The surface this nanobody covers on its target, a DUF433 domain-containing protein from Truepera sp., has two parts. One is a stretch of strands and loops near the start of the chain, with exposed backbone and several hydrophobic side chains. The other is a helical face that mixes tyrosines with glutamates. The structures and binding effects described here all come from computation, and none has been measured.

The target: MAIALEPIPLPLTADEHGVVRVTGTRVPIDFIVYDYRNGATAEDIVEHYPTLKLSDVHAVLSYYLEHRREVDAYVAEQEGLANAKRHEVERAYQRKDLRERLLARLQNPPPDSSR

The starting nanobody: QVQLVESGGGLVQAGGSLRLSCAASGRTSSLKAMGWFRQAQGKEREFVATIFLSGGSTYYTNSVKGRFTISRDDATNTVYLQMNSLKPEDTAIYYCAANRPNFPSLAGNAGLYSYWGQGTQVTVSS

Modelled complex:
Amino acid sequence: MAIALEPIPLPLTADEHGVVRVTGTRVPIDFIVYDYRNGATAEDIVEHYPTLKLSDVHAVLSYYLEHRREVDAYVAEQEGLANAKRHEVERAYQRKDLRERLLARLQNPPPDSSR
Amino acid sequence: QVQLVESGGGLVQAGGSLRLSCAASGRTSSLKAMGWFRQAQGKEREFVATIFLSGGSTYYTNSVKGRFTISRDDATNTVYLQMNSLKPEDTAIYYCAANRPNFPSLAGNAGLYSYWGQGTQVTVSS
């Protein structure tokens, strides 16, 4: 009896914001790529993200090695989006802090210099 | 939020042609690709064709190459599937799909498409 060889499906799902995760987990493929770039083995990556199956990590890494430029471009785009969001949060905090200082001045006005 | 609305399905004889349309609305500026999948009764959904909106690269499943053409109207966020030389095997519900991640080598991976239309029936009779 011959053994039928079937391709292993790539376990990737994109959410509505374009974040690509390992299917059935919350782990973005960015995290797998980062660990790999820093010398992690697939076994190390599963230890870091225990919801991952070892077979799925190998599938993602195999895809990455075959399509390095495409995956690196995706990871760079995600880094840019994350940096932009961090700067937006920092600016919102700065505006909130300014607003709080202004409200404090309205409630505790500086010593009378013009009244 | 992206909404996809298909049109143009119907009944056609073998050897005939149909043109499907998919209009995208909502927050469409971040979409990277739009395409078509189909599902015949009793079968899994399969990839048909995708166009990448930046650059216009197109991808087709082998069984439709040379017969189907995907195209885009840049001004209206509408994608078309021109289906020529139709065969009974092309009978299926055709779904429009759209994605945000730019993975041309995974154009056929349904998991990368976050937005889906309701589908339009194409029936090819002999």
């Amino acid at each position: 009896m011959a053994i039928a060889l079937e391709p292993i499906p790539l376990p990737l799902t994109a959410d509505e914001h374009g974040v690509v995760r390992v299917t059935g987990t919350r782990v973005p493929i960015d995290f797998i790529v980062y660990d790999y770039r820093n010398g992690a083995t697939a076994e190390d990556i599963v230890e870091h993200y225990p919801t991952l199956k070892l077979s799925d990590v190998h599938a993602v890494l195999s895809y990455y090695l075959e399509h390095r430029r495409e995956v690196d471009a995706y990871v760079a785009e995600q880094e840019g989006l994350a940096n932009a969001k961090r700067h937006e949060v920092e600016r919102a905090y700065q505006r909130k802090d300014l607003r709080e200082r202004l409200l404090a001045r309205l409630q505790n006005p500086p010593p009378d210099s013009s009244r | 939020q992206v909404q996809l609305v298909e049109s143009g399905g119907g009944l056609v004889q073998a050897g005939g042609s149909l043109r499907l349309s998919c209009a995208a609305s909502g927050r469409t500026s971040s979409l990277k690709a739009m395409g078509w999948f189909r599902q015949a009764q009793g079968k899994e959904r399969e990839f048909v064709a995708t166009i990448f909106l930046s650059g216009g690269s197109t991808y087709y499943t082998n069984s439709v190459k040379g017969r189907f053409t995907i195209s885009r109207d840049d001004a209206t966020n509408t994608v078309y599937l021109q289906m020529n030389s139709l065969k009974p095997e092309d009978t299926a519900i055709y779904y429009c799909a759209a994605n945000r991640p730019n993975f041309p080598s995974l154009a056929g991976n349904a998991g990368l498409y976050s937005y889906w239309g309701q589908g339009t029936q194409v029936t090819v009779s002999s």

Residues are numbered sequentially along each chain, without an antibody numbering scheme. Nearly all the binder's contacts come from its CDR3 loop, between Arg100 and Tyr115, while Lys32 reaches in from CDR1. Each variant is built on and compared with the parent, meaning the best design so far.

Could p.Gly111Asp give the binder a tighter hold on the target? No, the predicted hold is far looser. In the parent, the backbone of Gly111 hydrogen-bonds to the backbone of target Ala14, a strand residue. The variant cannot be placed reliably on the target, so there are no new contacts to inspect. Aspartate adds both bulk and charge, which may be awkward in these surroundings. The starting design remains the parent.

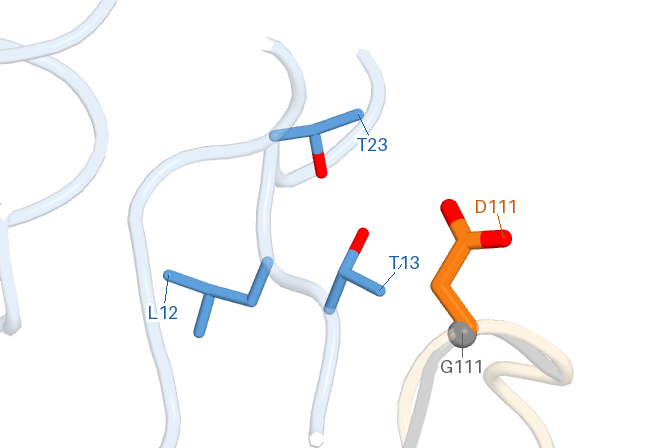
The p.Gly111Asp variant is laid onto the parent's pose, with the old residue in gray, the new side chain in orange, and target Leu12, Thr13 and Thr23 in blue. Only one of the repeated predictions is pictured each time, with dashes for its possible hydrogen bonds; the text follows the consensus of the predictions, so the two can differ.

Does p.Gly111Lys weaken binding? Yes, it is predicted to. Lysine preserves the backbone bond to target Ala14 and rests against Thr13. Elsewhere, the binder's Phe103 trades target Val71 for Ile29 and its Leu112 picks up Thr13, but Ser114 loses its bond to target Ala14 and Tyr115 stops packing against Glu16. That rearrangement may cost more than the new contacts return, and Gly111 stays.

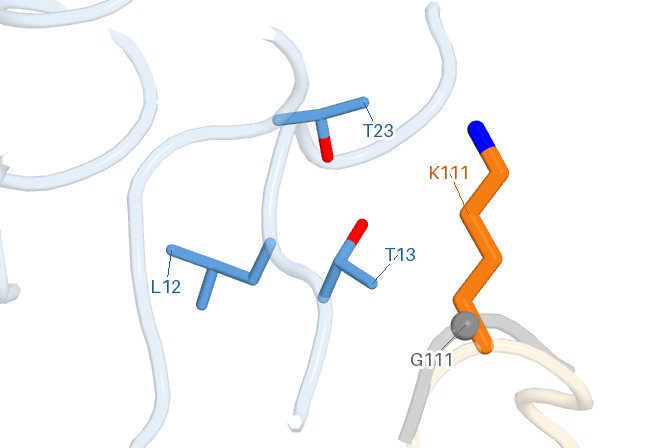
A close-up shows p.Gly111Lys with target Leu12, Thr13 and Thr23.

How would you rate p.Asn109Tyr: helps, hurts, or neutral? Neutral, by the prediction. The binder's Asn109 only grazes target Leu10 and Leu12, whereas tyrosine lies against both and hydrogen-bonds to their backbones. The contacts do not explain why this brings no clear gain. The parent is unchanged.

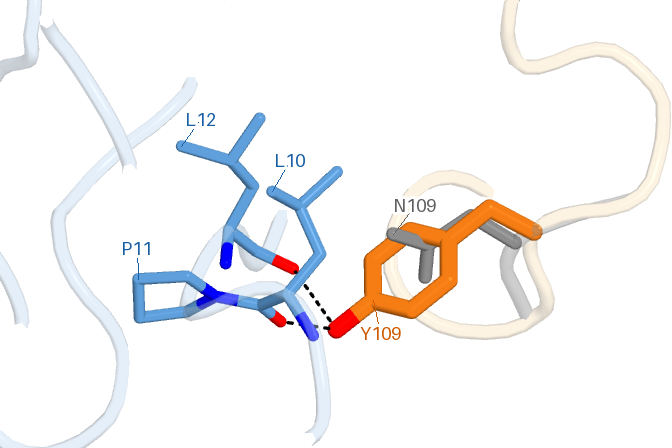
Here p.Asn109Tyr appears beside target Leu10, Pro11 and Leu12.

May I ask whether p.Ser114Asn is bad news for binding? Yes, the prediction is very bad news. The binder's Ser114 hydrogen-bonds to the backbone of target Ala14 and Asp15, and with asparagine no dependable bound arrangement emerges. Asparagine can form hydrogen bonds too, but its longer, flat amide may be the wrong shape for this spot. The mutation is dropped.

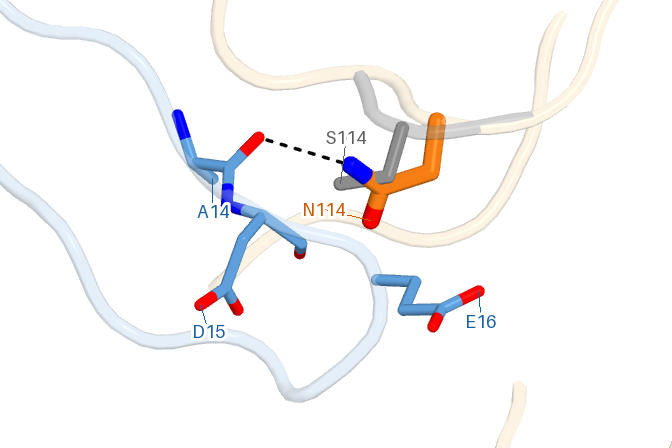
Target Ala14, Asp15 and Glu16 are drawn with p.Ser114Asn.

Could p.Phe103Leu and p.Ser114Val together tighten the hold? Yes, the modelled hold is tighter, and this variant becomes the parent. Leu103 keeps phenylalanine's contacts with target Glu70, Val71 and Tyr74 on the helical face, while giving up Val20 and Tyr63. Val114 replaces serine's hydrogen bonds with packing against target Ala14, Asp15 and Glu16. The binder's Tyr115 lets go of Glu16, its Arg100 now leans on that residue, and its Pro101 gains target Gly18. Compact hydrophobic side chains may suit both sites, though this pair alone cannot divide the credit.

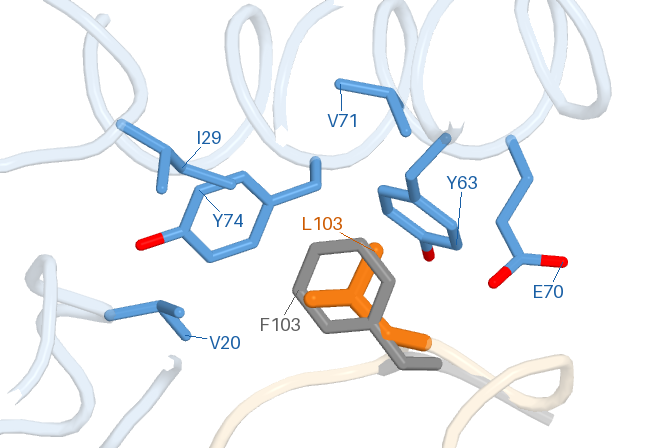
The p.Phe103Leu mutation is shown among target Val20, Ile29, Tyr63, Glu70, Val71 and Tyr74.

Does p.Lys32Asp weaken binding? Yes, computed binding falls sharply. The parent's Lys32 forms a salt bridge with Glu77 on the target's helical face, and the variant has no trustworthy placement. Swapping an attractive charge pair for two negative charges is the likely cause. Lys32 is retained.

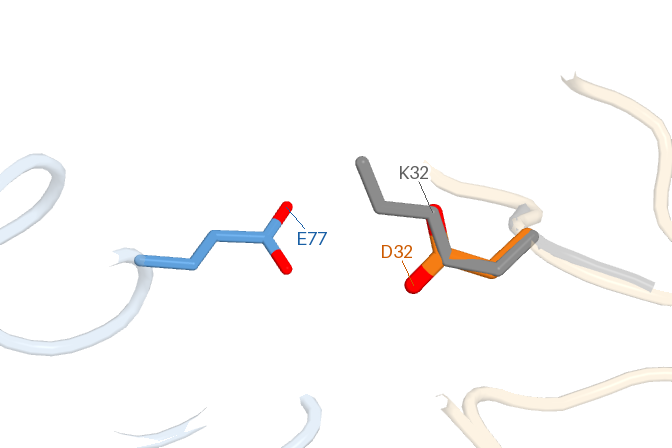
The p.Lys32Asp variant is overlaid on the parent's pose, next to target Glu77.

Would you rate p.Pro104Leu with p.Ser105Tyr as helpful, harmful or neutral? Very harmful, according to the prediction. In the parent, Pro104 rests on target Glu70. Ser105 hydrogen-bonds to target Tyr63 and Glu70, touches His67, and also bonds to Glu70 through its own backbone. The variant finds no convincing position on the target. Tyrosine may be too large for serine's niche, and losing proline may loosen the loop, but the two effects cannot be separated here. Neither mutation is kept.

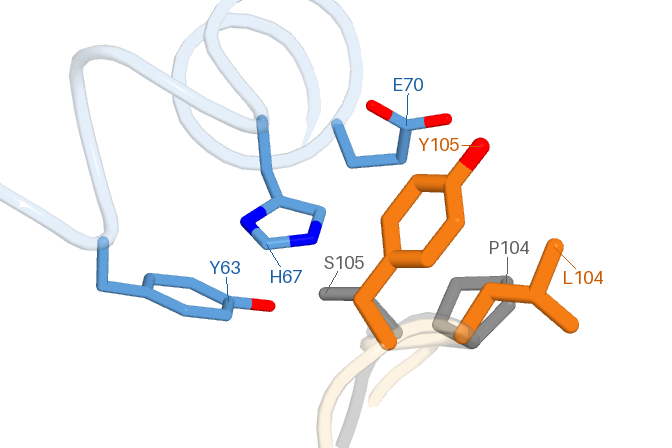
Both p.Pro104Leu and p.Ser105Tyr are drawn with target Tyr63, His67 and Glu70.

If you don't mind the question, is p.Pro101Val bad news? No, it is good news for predicted binding, and Val101 joins Leu103 and Val114 in the parent. Proline touches target Ala14, Gly18, Val20 and Tyr74, while valine keeps only Gly18 and Val20. The binder's Arg100 also stops packing against target Glu16 and Gly18, but its Leu112 gains Thr13 and Ala14. Removing the proline ring may let the loop settle better along the target strand.

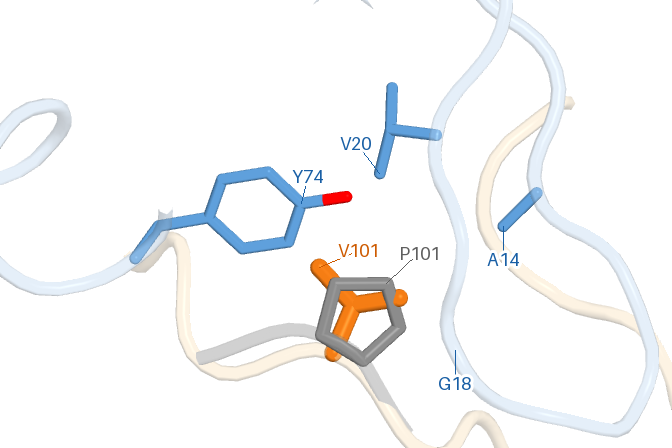
A close-up shows p.Pro101Val with target Ala14, Gly18, Val20 and Tyr74.

Could p.Asn109Tyr plus p.Leu112Met give a tighter hold? No, the expected hold stays similar. Tyr109 packs against target Leu10, which asparagine only brushes. Met112 covers the same target residues as leucine, namely Leu12, Thr13, Ala14 and Val20, so this strand patch appears to accept either hydrophobic side chain. The parent stays as it is.

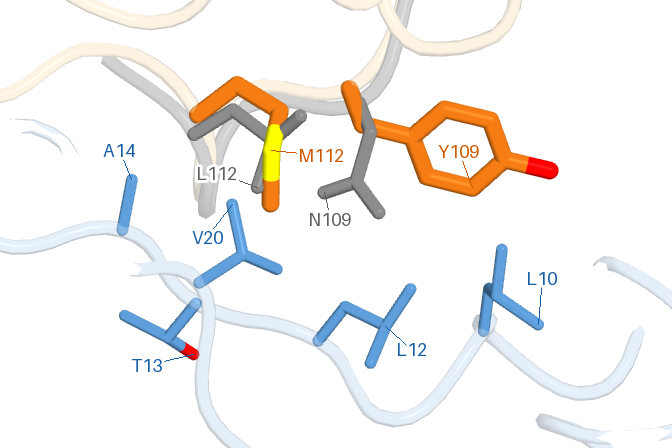
The mutations p.Asn109Tyr and p.Leu112Met appear with target Leu10, Leu12, Thr13, Ala14 and Val20.

Do p.Leu103Met and p.Gly111Val weaken binding? Yes, by a large predicted margin. Met103 keeps target Glu70 and Tyr74 but exchanges Val71 for Tyr63. Val111 loses glycine's backbone bond to target Ala14 and only skims the strand, and the binder's Leu112 loses target Val20. A branched residue at 111 may push the loop off the strand, although methionine could share the blame. Both are discarded.

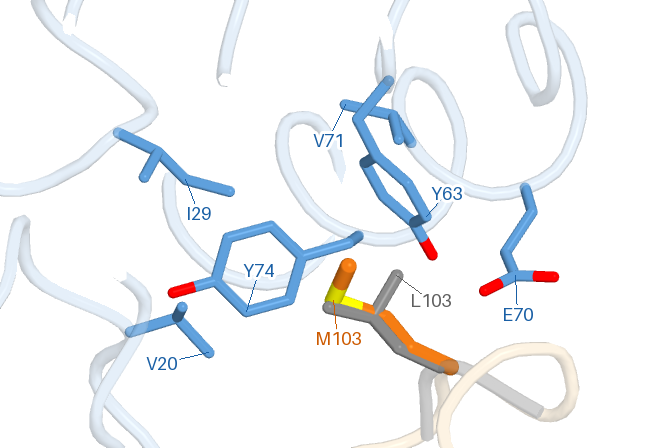
Target Val20, Ile29, Tyr63, Glu70, Val71 and Tyr74 are shown around p.Leu103Met.

What is your rating for p.Arg100Lys: helps, hurts, or neutral? The computed effect is neutral. Lysine keeps arginine's hydrogen bond to the backbone of Glu16, in a target loop, and adds some packing against that residue. Either long, positively charged side chain seems able to do the job. The parent keeps Arg100.

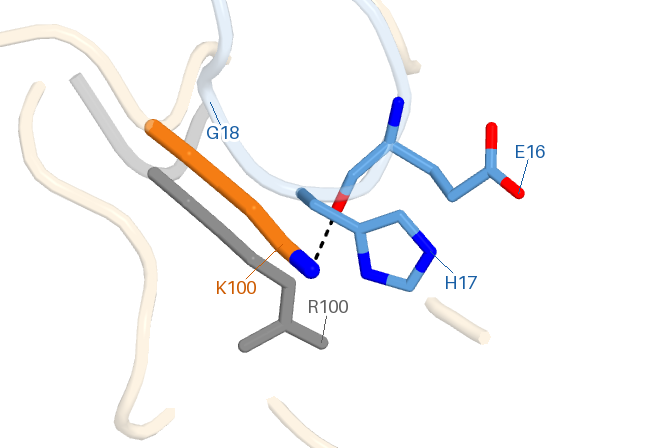
Here p.Arg100Lys is drawn beside target Glu16, His17 and Gly18.

Might I ask whether p.Leu103Phe is bad news for binding? Yes, restoring the original residue is predicted to be much worse. Phenylalanine retains leucine's contacts with target Glu70, Val71 and Tyr74 and also reaches Val20 and Ile29, yet the binder's Leu112 loses target Thr13 and Ala14. The larger ring may make its extra contacts at the expense of the loop's fit on the strand. This single mutation shows that Leu103 matters in the current parent, and it stays.

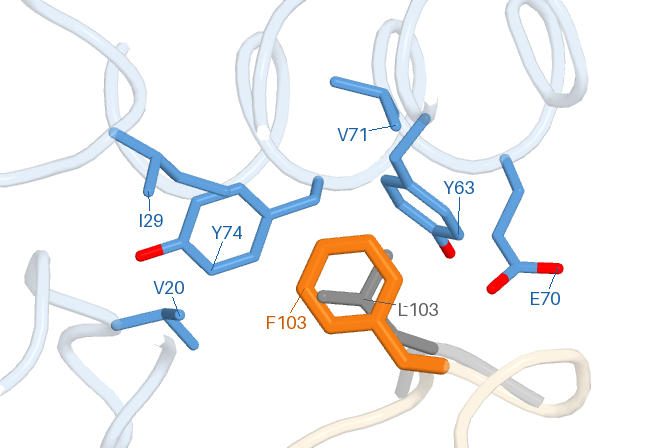
The p.Leu103Phe mutation sits among target Val20, Ile29, Tyr63, Glu70, Val71 and Tyr74.

Could p.Val101Ala with p.Val114Ile tighten the binder's hold? No, the modelled hold is much looser. Ala101 hardly reaches target Gly18 and Val20, where valine packs. Ile114 meets the same target residues as before, Ala14, Asp15 and Glu16, while the binder's Leu112 loses Thr13 and Ala14. The lost packing at 101 is a plausible cause, but the extra bulk at 114 cannot be ruled out. Both valines remain.

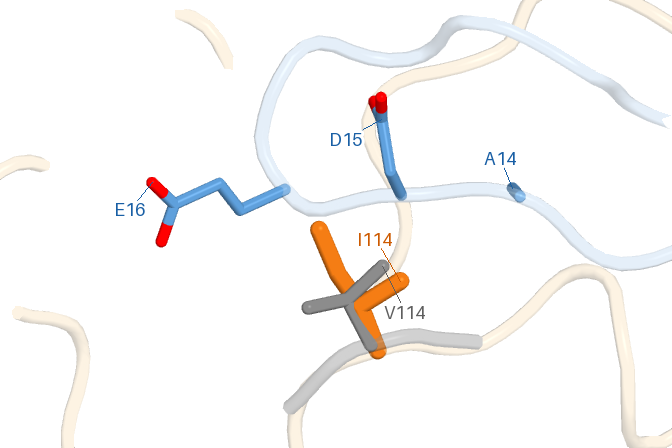
A close-up shows p.Val114Ile with target Ala14, Asp15 and Glu16.

Does p.Pro104Ile weaken binding? Yes, in the prediction it does. Proline's packing against target Glu70 gives way to a hydrogen bond from the backbone of Ile104, and the binder's Leu112 slips off target Thr13. The proline ring may help shape this part of the loop in a way the new bond cannot replace. Pro104 is kept.

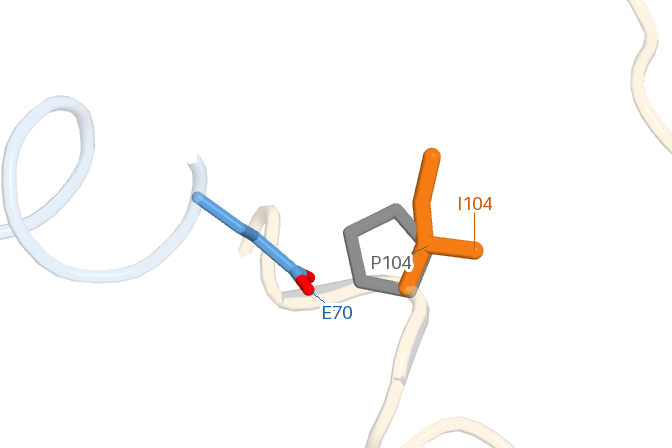
Target Glu70 is drawn next to p.Pro104Ile.

How would you rate p.Asn109Tyr combined with p.Gly111Asp: helps, hurts, or neutral? Predicted binding is about the same, so neutral, and the parent stands. Unlike asparagine, Tyr109 packs against target Leu10 and hydrogen-bonds to its backbone. Asp111 preserves glycine's backbone bond to target Ala14. The same aspartate is very damaging in the starting design, so its effect depends on context. Tyr109 may steady the loop, or the mutations already in the parent may make room.

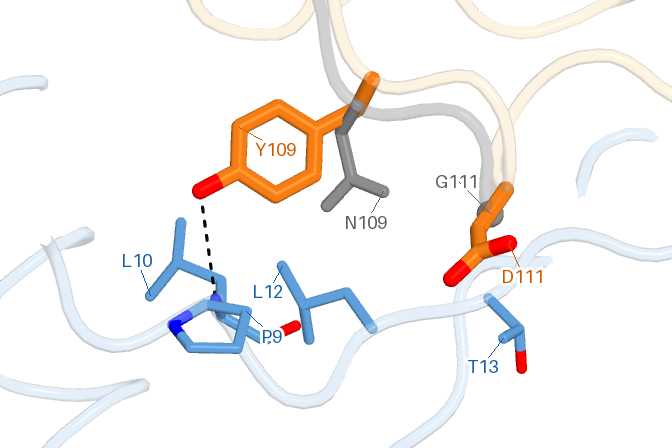
Both p.Asn109Tyr and p.Gly111Asp are shown with target Pro9, Leu10, Leu12 and Thr13.

The best design overall carries p.Pro101Val, p.Phe103Leu and p.Ser114Val. It is predicted to bind far better than the starting nanobody, with moderate confidence in the modelled interface.

Its sequence: QVQLVESGGGLVQAGGSLRLSCAASGRTSSLKAMGWFRQAQGKEREFVATIFLSGGSTYYTNSVKGRFTISRDDATNTVYLQMNSLKPEDTAIYYCAANRVNLPSLAGNAGLYVYWGQGTQVTVSS

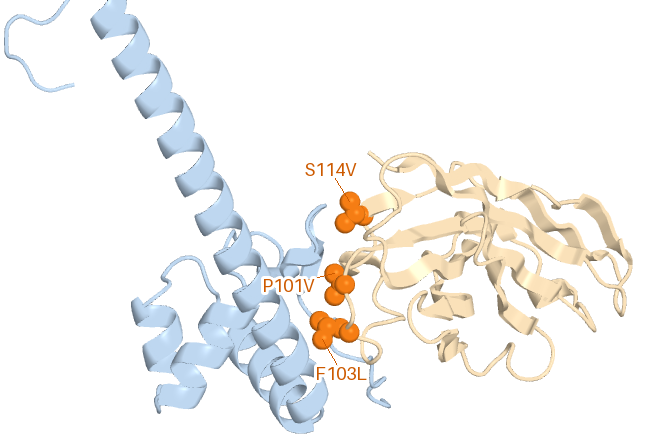
The whole final complex shows the target in pale blue and the binder in pale orange, with side chains that differ from the start as orange spheres.

The predictions favor a binder whose CDR3 fits both parts of this surface at once, largely through medium-sized hydrophobic side chains. Against the helical face, that means leucine at binder position 103, proline at 104 and a small hydrogen-bonding serine at 105, although serine is only replaced as part of a pair. A positive Lys32 complements target Glu77, and Leu106, never varied, spans target Leu10 and Tyr63. Against the strands and loops, the favored binder has arginine or lysine at 100, valines at 101 and 114, and leucine or methionine at 112. Glycine at 111 is the safest way to keep the backbone bond to target Ala14.

The predictions argue against a negative charge at 32, phenylalanine at 103, isoleucine at 104, asparagine at 114 and, in most settings tried, a side chain at 111. They also warn against adding contacts for their own sake: tyrosine at 109 touches more of the target without a clear gain, while the variants in which Leu112 loses part of its strand patch all fare worse.